Our target is a carbonic anhydrase from Chlamydiota: MLSLFNKPLHADHSADRRNSLLQGQAPFATIVSCSDSRVPPEIIFDQGTGNLFIVRVAGNVAGPIELDSIDYSAKVLGSSLILVMGHESCGAVKAVVEKSTQGIENVAALIQPAVKKTTNLEMAIKANVKYVVAQLKKTPILKQLIAEKKLGCVGAYYKIETGSVEILK

And our starting design is a 74-residue minibinder: MSRRERRRRLRRAYEEAIEDPRGNPAGQALVLYAEAYASRSGRPLEELTEEEFDRLADAFLDALDEDDFDEFVQ

Predicted complex (target, then binder):
Amino acid sequence: MLSLFNKPLHADHSADRRNSLLQGQAPFATIVSCSDSRVPPEIIFDQGTGNLFIVRVAGNVAGPIELDSIDYSAKVLGSSLILVMGHESCGAVKAVVEKSTQGIENVAALIQPAVKKTTNLEMAIKANVKYVVAQLKKTPILKQLIAEKKLGCVGAYYKIETGSVEILK
Amino acid sequence: MSRRERRRRLRRAYEEAIEDPRGNPAGQALVLYAEAYASRSGRPLEELTEEEFDRLADAFLDALDEDDFDEFVQ
Repeated sequence: MLSLFNKPLHADHSADRRNSLLQGQAPFATIVSCSDSRVPPEIIFDQGTGNLFIVRVAGNVAGPIELDSIDYSAKVLGSSLILVMGHESCGAVKAVVEKSTQGIENVAALIQPAVKKTTNLEMAIKANVKYVVAQLKKTPILKQLIAEKKLGCVGAYYKIETGSVEILK
Repeated sequence: MSRRERRRRLRRAYEEAIEDPRGNPAGQALVLYAEAYASRSGRPLEELTEEEFDRLADAFLDALDEDDFDEFVQ
């Protein structure tokens, strides 16, 4: 039906694809998602090798090191989309909601401002995504790229149970 | 801008993103959203019907307020 989509029908992870990327990468999107082993971005989005720049840490947060990676992808590599994806049953957000954060204090400190009034886990996970999106949009490099219409930043929520992705504001 | 016009612009952005993945962030976001939808039902993106695409586009628009749409969709 949509012949405009004459791109590869399946994610290309072949040796030929790997060899075609030896001279460099050109991802179109940065995925900021949780390190949770059940949340593999390339599989969820059916994307081939080289298409996504992945920044994964517990709780899909962005501290200084994560921000450097995001800036590199958007500014240096020219990717034009940042998608911040939280997920169902996120352990890091759950730890913050339950005030049981020993061992992940730096991650928890980045989550706490987003979730301090909610006790519902799904609402807390979505609030954290929205907070990360808002914080990224305020940072100098990304703010400038957004103002120049070269970059967009959006939040999403992945349900492990169904495999569905919900776009968040 | 009317809901119908916003859907039309989003459809164009999507088509542009399919043809050139690095150009249009709103189109790219919708492409990724549509890919996730198709993948969970075991179908390639090319098998989505116009009705399914319209529902995905509407769900995507429902997630954006007016200010986000103006900023995000060219």

The site centres on hydrophobic target side chains, including Phe28, Phe45, Leu81, Val165 and Ile167. Around them lie loops with accessible backbone groups, and charged residues such as Asp46 and Lys137. Every structure and binding change here comes from computation, and none has been measured. Each step makes swaps in the template, our best design so far, and only an improvement is carried forward.

We begin with p.Pro21Val, p.Gln28Lys and p.Ser39Phe. Binder Pro21 and Gln28 rest on target Phe28, Gln28 also meets target Ser80 and Leu81, and binder Ser39 only skims the surface. Against the template, the prediction is far worse. No reliable bound arrangement emerges, so we can only suspect a cause, such as placing lysine's charge beside hydrophobic residues.

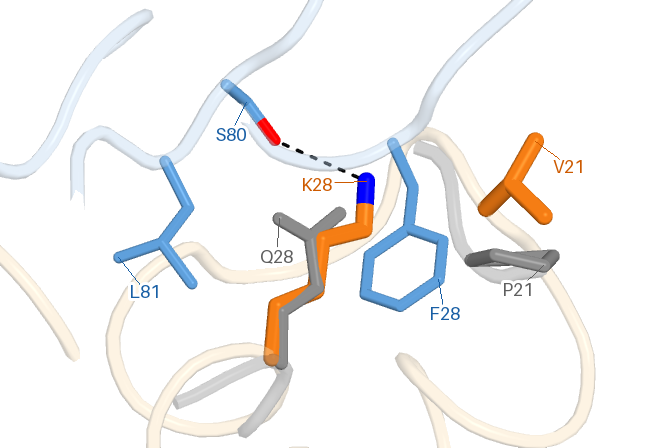
Here are p.Gln28Lys and p.Pro21Val near target Phe28, Ser80 and Leu81, with old side chains gray, new ones orange and the target blue. In every panel, a dashed line is a polar contact in that particular model; the text goes by what most predictions agree on, which may be fewer bonds.

Step two pairs p.Arg22Glu with p.Phe60Leu. Binder Arg22, in a loop, hydrogen-bonds to the backbone of target Ala26, Pro27, Leu77 and Gly78, while binder Phe60 covers target Ile167. Compared with the template, this binder shows a large loss of predicted affinity. The glutamate holds no lasting contact, and the leucine hardly reaches its partner. Glutamate cannot donate hydrogen bonds to backbone carbonyls, which probably contributes.

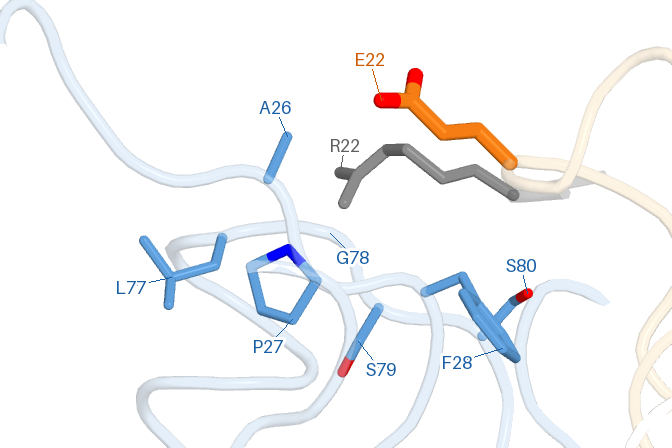
We see p.Arg22Glu among target Ala26, Pro27, Leu77 and Gly78.

Next come p.Pro21Met, p.Glu35Asp and p.Arg40Gln. The proline touches target Phe28, the glutamate sits near the like-charged target Asp46, and the arginine hydrogen-bonds to target Thr162's backbone. Under this variant, the interaction is expected to be about the same. Methionine and glutamine preserve the old contacts, which may be why. The aspartate gains a salt bridge to target Lys7 but remains near Asp46.

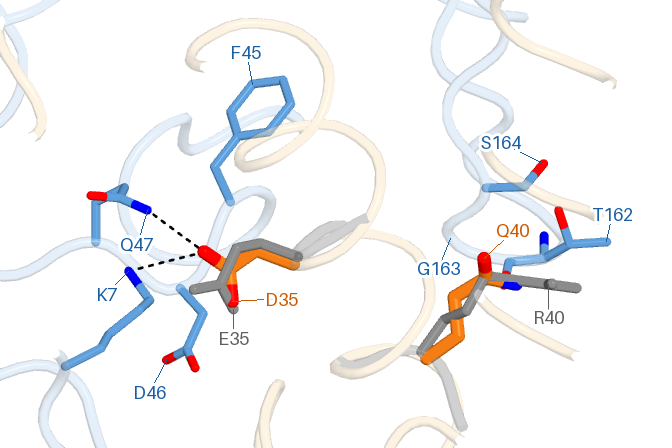
Target Lys7, Asp46 and Thr162 accompany p.Glu35Asp and p.Arg40Gln.

Step four brings p.Pro44Arg and p.Phe72Met. Binder Pro44 has no regular partner, while Phe72, in the binder's fourth helix, lies against target Leu81, Gly152 and Val154. Computed binding is tighter, and this becomes the template. The arginine brushes target Leu9 and His10, the methionine keeps target Val154, and binder Asp68 gains a salt bridge to target Lys137. Perhaps the fourth helix settles better, though neither swap can take sole credit.

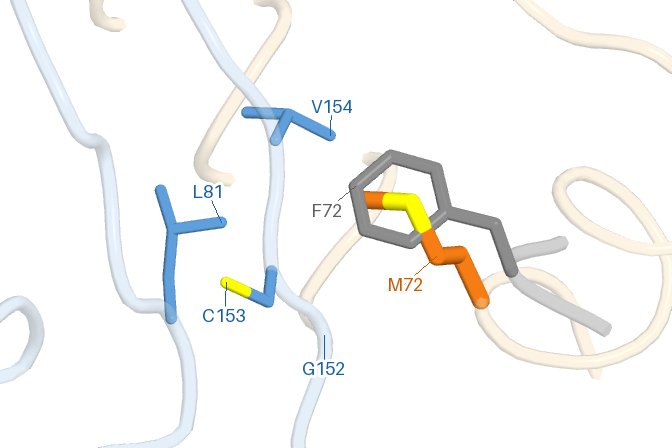
This is p.Phe72Met beside target Leu81, Gly152 and Val154.

Now take p.Glu46Val, at a binder loop position that leans on target Leu9. Set against the template, it is predicted to be roughly equivalent. Valine scarcely reaches that leucine, suggesting the contact contributes little.

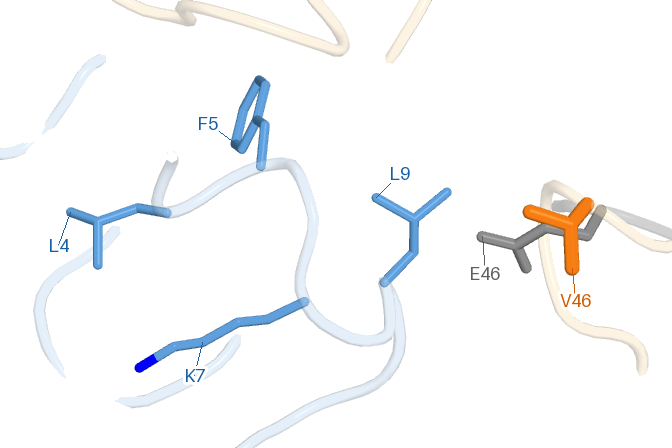
The swap p.Glu46Val appears with target Lys7 and Leu9.

Step six is p.Ala63Tyr, where the binder's third helix meets target Ile167. In comparison to the template, predicted affinity falls. Tyrosine adds contact with target Glu166, but binder Tyr33 loses target Val165, and binder Arg22 loses its bond to target Ala26. The ring's bulk may nudge the binder out of place.

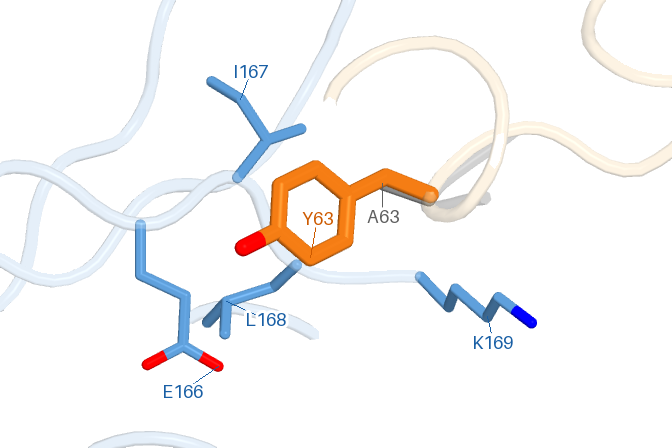
Here p.Ala63Tyr is drawn with target Glu166 and Ile167.

We move to p.Glu19Phe, p.Leu32Lys and p.Asp70Ala. Binder Glu19 has no stable contact, binder Leu32 nestles against target Phe28, Phe45 and Gln47, and binder Asp70 bonds through its backbone to target Lys149. With these swaps, interaction is predicted to be strongly disfavoured. There is no trustworthy complex to inspect, but burying lysine between aromatic rings is a plausible cause.

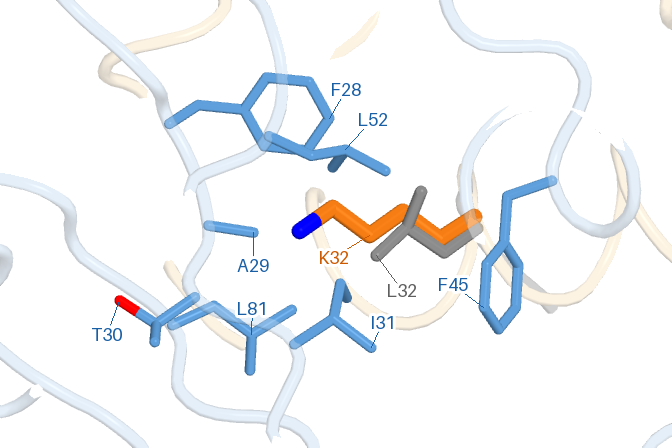
Laid onto the earlier design's pose, p.Leu32Lys appears near target Phe28 and Phe45.

Step eight combines p.Ile18Met, p.Ala36Tyr and p.Arg40Leu. The isoleucine lacks a steady partner, the alanine faces target Phe45 and Val165, and the arginine holds target Thr162. The calculation gives much weaker binding. Tyrosine adds a hydrogen bond to target Val165, but leucine disengages, and binder Arg22 loses its bonds to target Ala26 and Pro27. Both crowding and lost polar anchoring could be responsible.

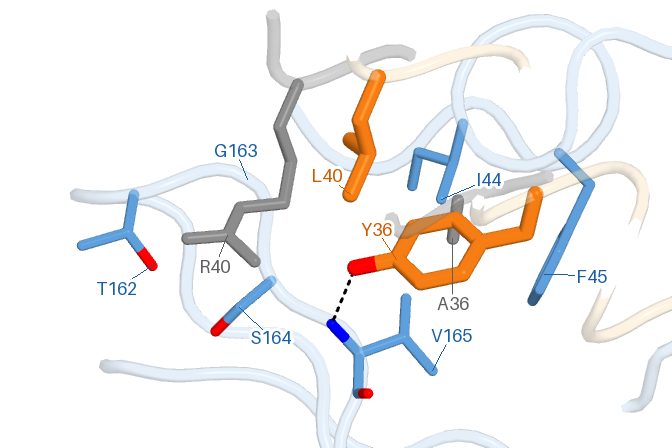
We see p.Ala36Tyr and p.Arg40Leu with target Phe45, Thr162 and Val165.

Consider p.Glu35Val with p.Asp70Glu. Binder Glu35 now touches target Phe45, still near Asp46, and binder Asp70 has its backbone bond to target Lys149. The modelled result versus the template is worse. Valine contacts both of the old neighbours, while the new glutamate loses the bond to Lys149. That loss, or valine's poor fit to helices, might explain it.

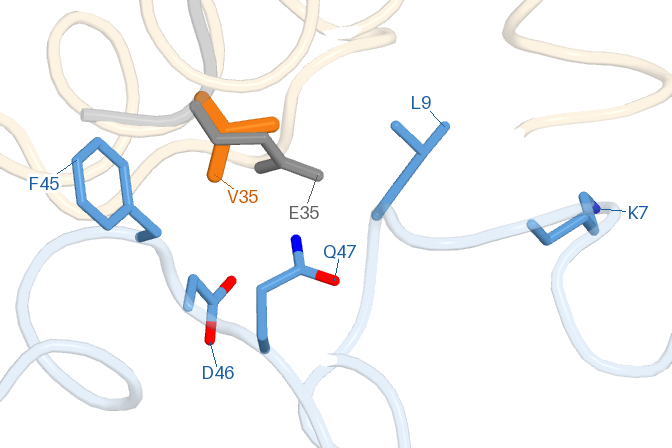
This view shows p.Glu35Val beside target Phe45 and Asp46.

Step ten tests p.Pro21Met alone, at the loop position resting on target Phe28. Relative to the template, predicted affinity is essentially unchanged. Methionine meets the same ring, so either nonpolar side chain seems to serve.

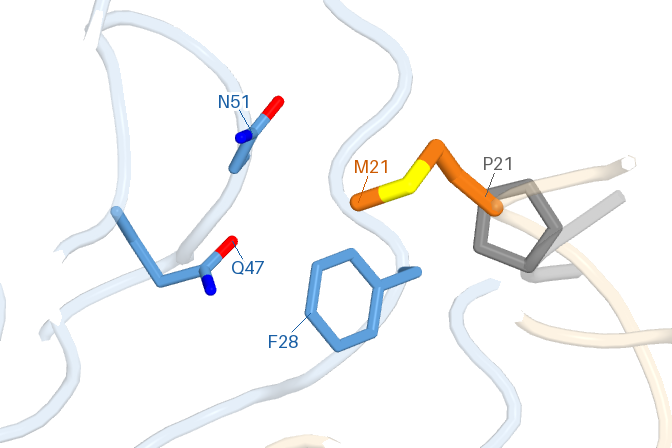
Target Phe28, Gln47 and Asn51 accompany p.Pro21Met.

Then we have p.Ile18Val, p.Arg40Glu and p.Phe60Trp. The isoleucine is still unengaged, the arginine lies along target Thr162, Gly163 and Ser164, and the phenylalanine meets target Ile167. Under this variant, interaction is expected to be heavily disfavoured. Tryptophan adds target Val154, but glutamate retains only target Gly163. Losing the hydrogen-bond donor that both arginine and glutamine supply may matter, as may tryptophan's size.

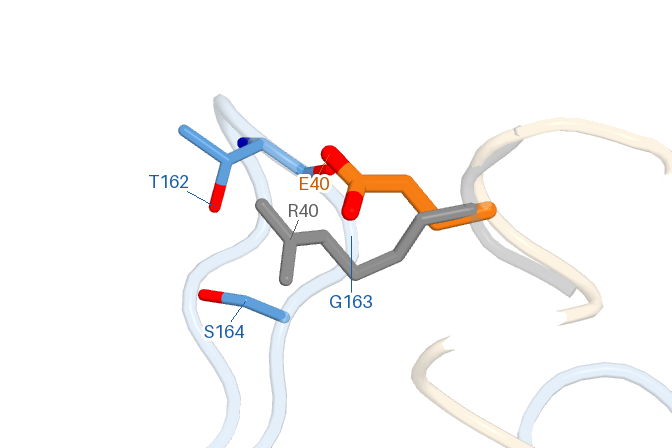
Here is p.Arg40Glu with target Thr162, Gly163 and Ser164.

Step twelve makes p.Arg22Ile and p.Pro25Leu. The arginine ties into two target loops, and the proline, in the binder's second helix, sits on target Ser80, Leu151 and Gly152. Computed for this pair, binding is far weaker. Leucine still finds contacts, but isoleucine keeps only target Phe28. As with glutamate at that position, the missing backbone hydrogen bonds are the likely cost.

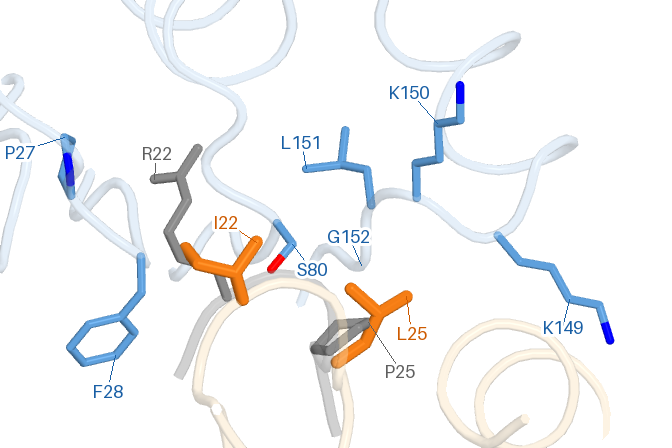
The swaps p.Arg22Ile and p.Pro25Leu appear with target Phe28, Ser80 and Leu151.

Next are p.Tyr33Gln and p.Asp68Glu. The tyrosine covers target Val165 and Ile167, and the aspartate pairs with target Lys137. The prediction puts this about level with the template. Glutamine trades packing for a hydrogen bond to Val165's backbone, and the salt bridge disappears. The new bond may offset those losses.

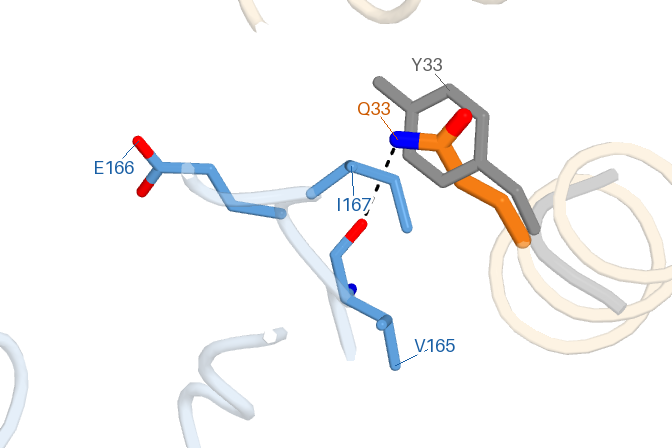
We see p.Tyr33Gln alongside target Val165, Glu166 and Ile167.

Step fourteen, p.Pro25Ala, replaces the ring lying on target Ser80, Leu151 and Gly152. Compared with the template, the binder shows little change in modelled affinity. Alanine only grazes those residues, so close packing here appears dispensable.

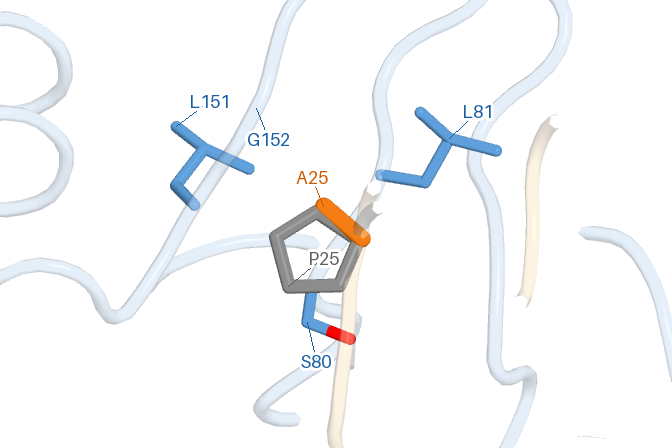
This is p.Pro25Ala near target Ser80, Leu151 and Gly152.

Now comes p.Gln28Ala, where the binder's second helix presses on target Phe28 and Leu81. Under this swap, interaction is predicted to be favoured, and we have a new template. Alanine keeps both contacts, and the backbone bond to target Ser80 shifts from binder Gly23 to Pro21. A small nonpolar group probably suits this hydrophobic patch better than a long polar one.

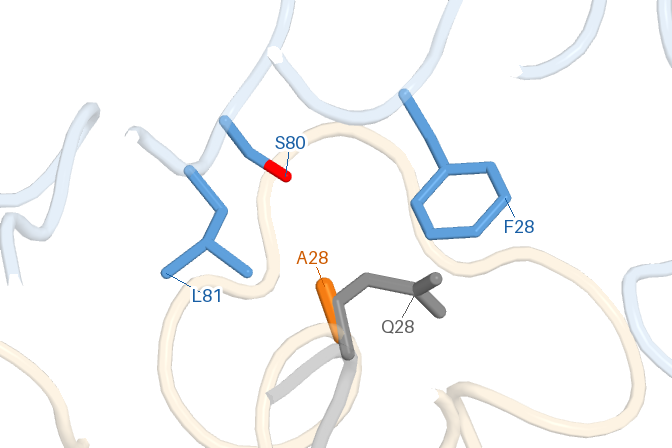
Target Phe28, Ser80 and Leu81 are drawn around p.Gln28Ala.

Step sixteen makes p.Ile18Leu and p.Glu19Arg in the binder's first helix, where both old residues just skim target Lys7. Computed binding is practically unaltered. Leucine has no persistent contact and arginine merely brushes target Phe5, consistent with positions at the rim.

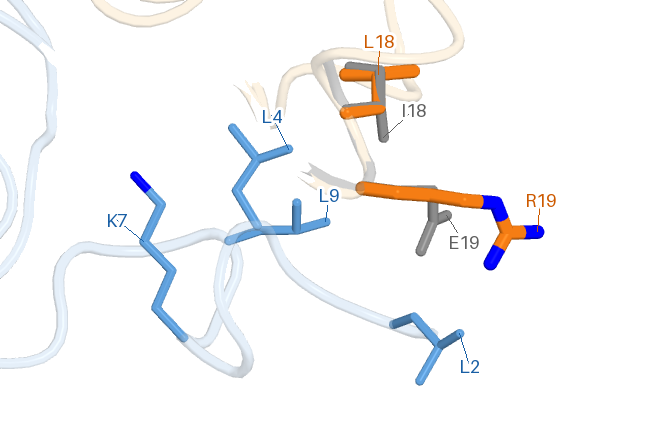
Here are p.Ile18Leu and p.Glu19Arg with target Leu4, Lys7 and Leu9.

We turn to p.Ile18Leu, p.Tyr33Phe and p.Glu35Ala. The isoleucine skims target Lys7, the tyrosine now rests only on target Ile167, and the glutamate remains near target Asp46. Against the template, the prediction is better, so all three carry forward. Phenylalanine contacts target Leu83, Ala156, Val165 and Ile167, leucine's backbone bonds to Lys7, and alanine makes only glancing contact. Fuller hydrophobic burial and less charge repulsion may both help, but we cannot separate them.

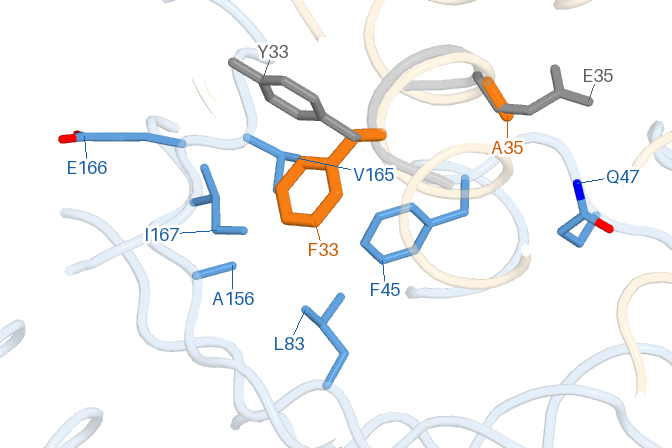
We see p.Tyr33Phe and p.Glu35Ala with target Asp46, Leu83, Ala156 and Ile167.

Step eighteen is p.Pro25His, replacing a proline that now rests on target Leu151. In comparison to the template, this binder loses predicted affinity. Histidine adds target Ser80, Lys149 and Gly152, but binder Val31 leaves target Phe28, and binder Asp68 loses its salt bridge. Since alanine is tolerated here, the extra bulk may be disturbing contacts elsewhere.

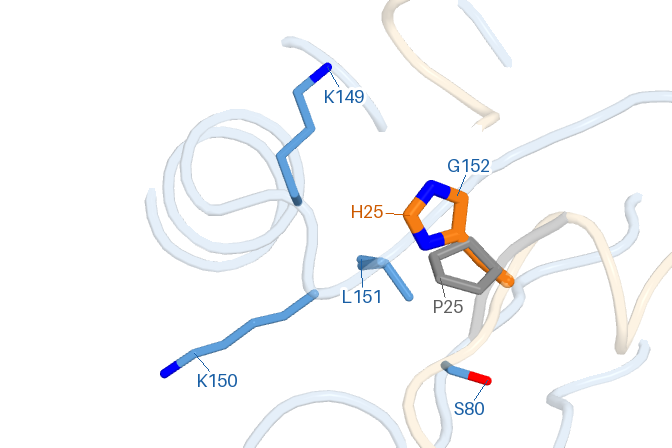
This view shows p.Pro25His beside target Ser80, Lys149 and Leu151.

The best design, then, comes from step seventeen and is predicted to be far better than the start, with a confidently modelled interface. It carries p.Ile18Leu, p.Gln28Ala, p.Tyr33Phe, p.Glu35Ala, p.Pro44Arg and p.Phe72Met.

Here is its sequence: MSRRERRRRLRRAYEEALEDPRGNPAGAALVLFAAAYASRSGRRLEELTEEEFDRLADAFLDALDEDDFDEMVQ

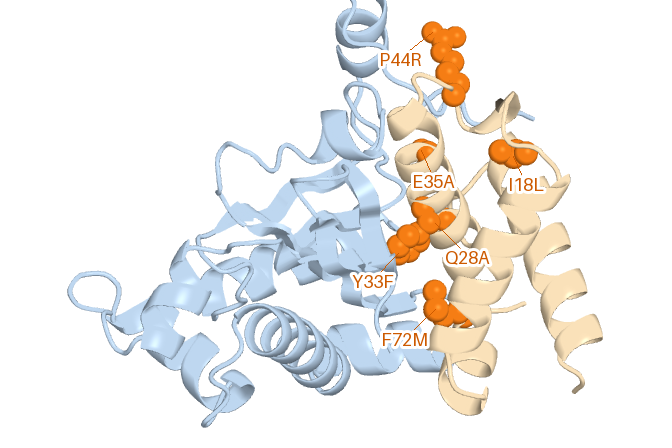
The whole complex shows the target pale blue, the binder pale orange and the changed side chains as orange spheres.

So what does this target want? The predictions favour a nonpolar face on the binder's second helix: Ala28 and Leu32 over target Phe28, a small Ala36 against target Phe45, and Phe33 on the target's hydrophobic strands, supported by binder Phe60 and Met72. They also favour hydrogen-bond donors for the target's loop backbones, with arginine at binder position 22 and arginine, or possibly glutamine, at 40. Alanine at binder 35 appears to suit the neighbourhood of target Asp46.

They argue against bulk at binder positions 25 and 63. Less certainly, because those swaps come in combinations, they also disfavour bulk at 36, lysine at 28 or 32, and acidic or purely hydrophobic side chains at 22 and 40. Throughout, the predictions reward preserving the whole interface over adding contacts at one spot.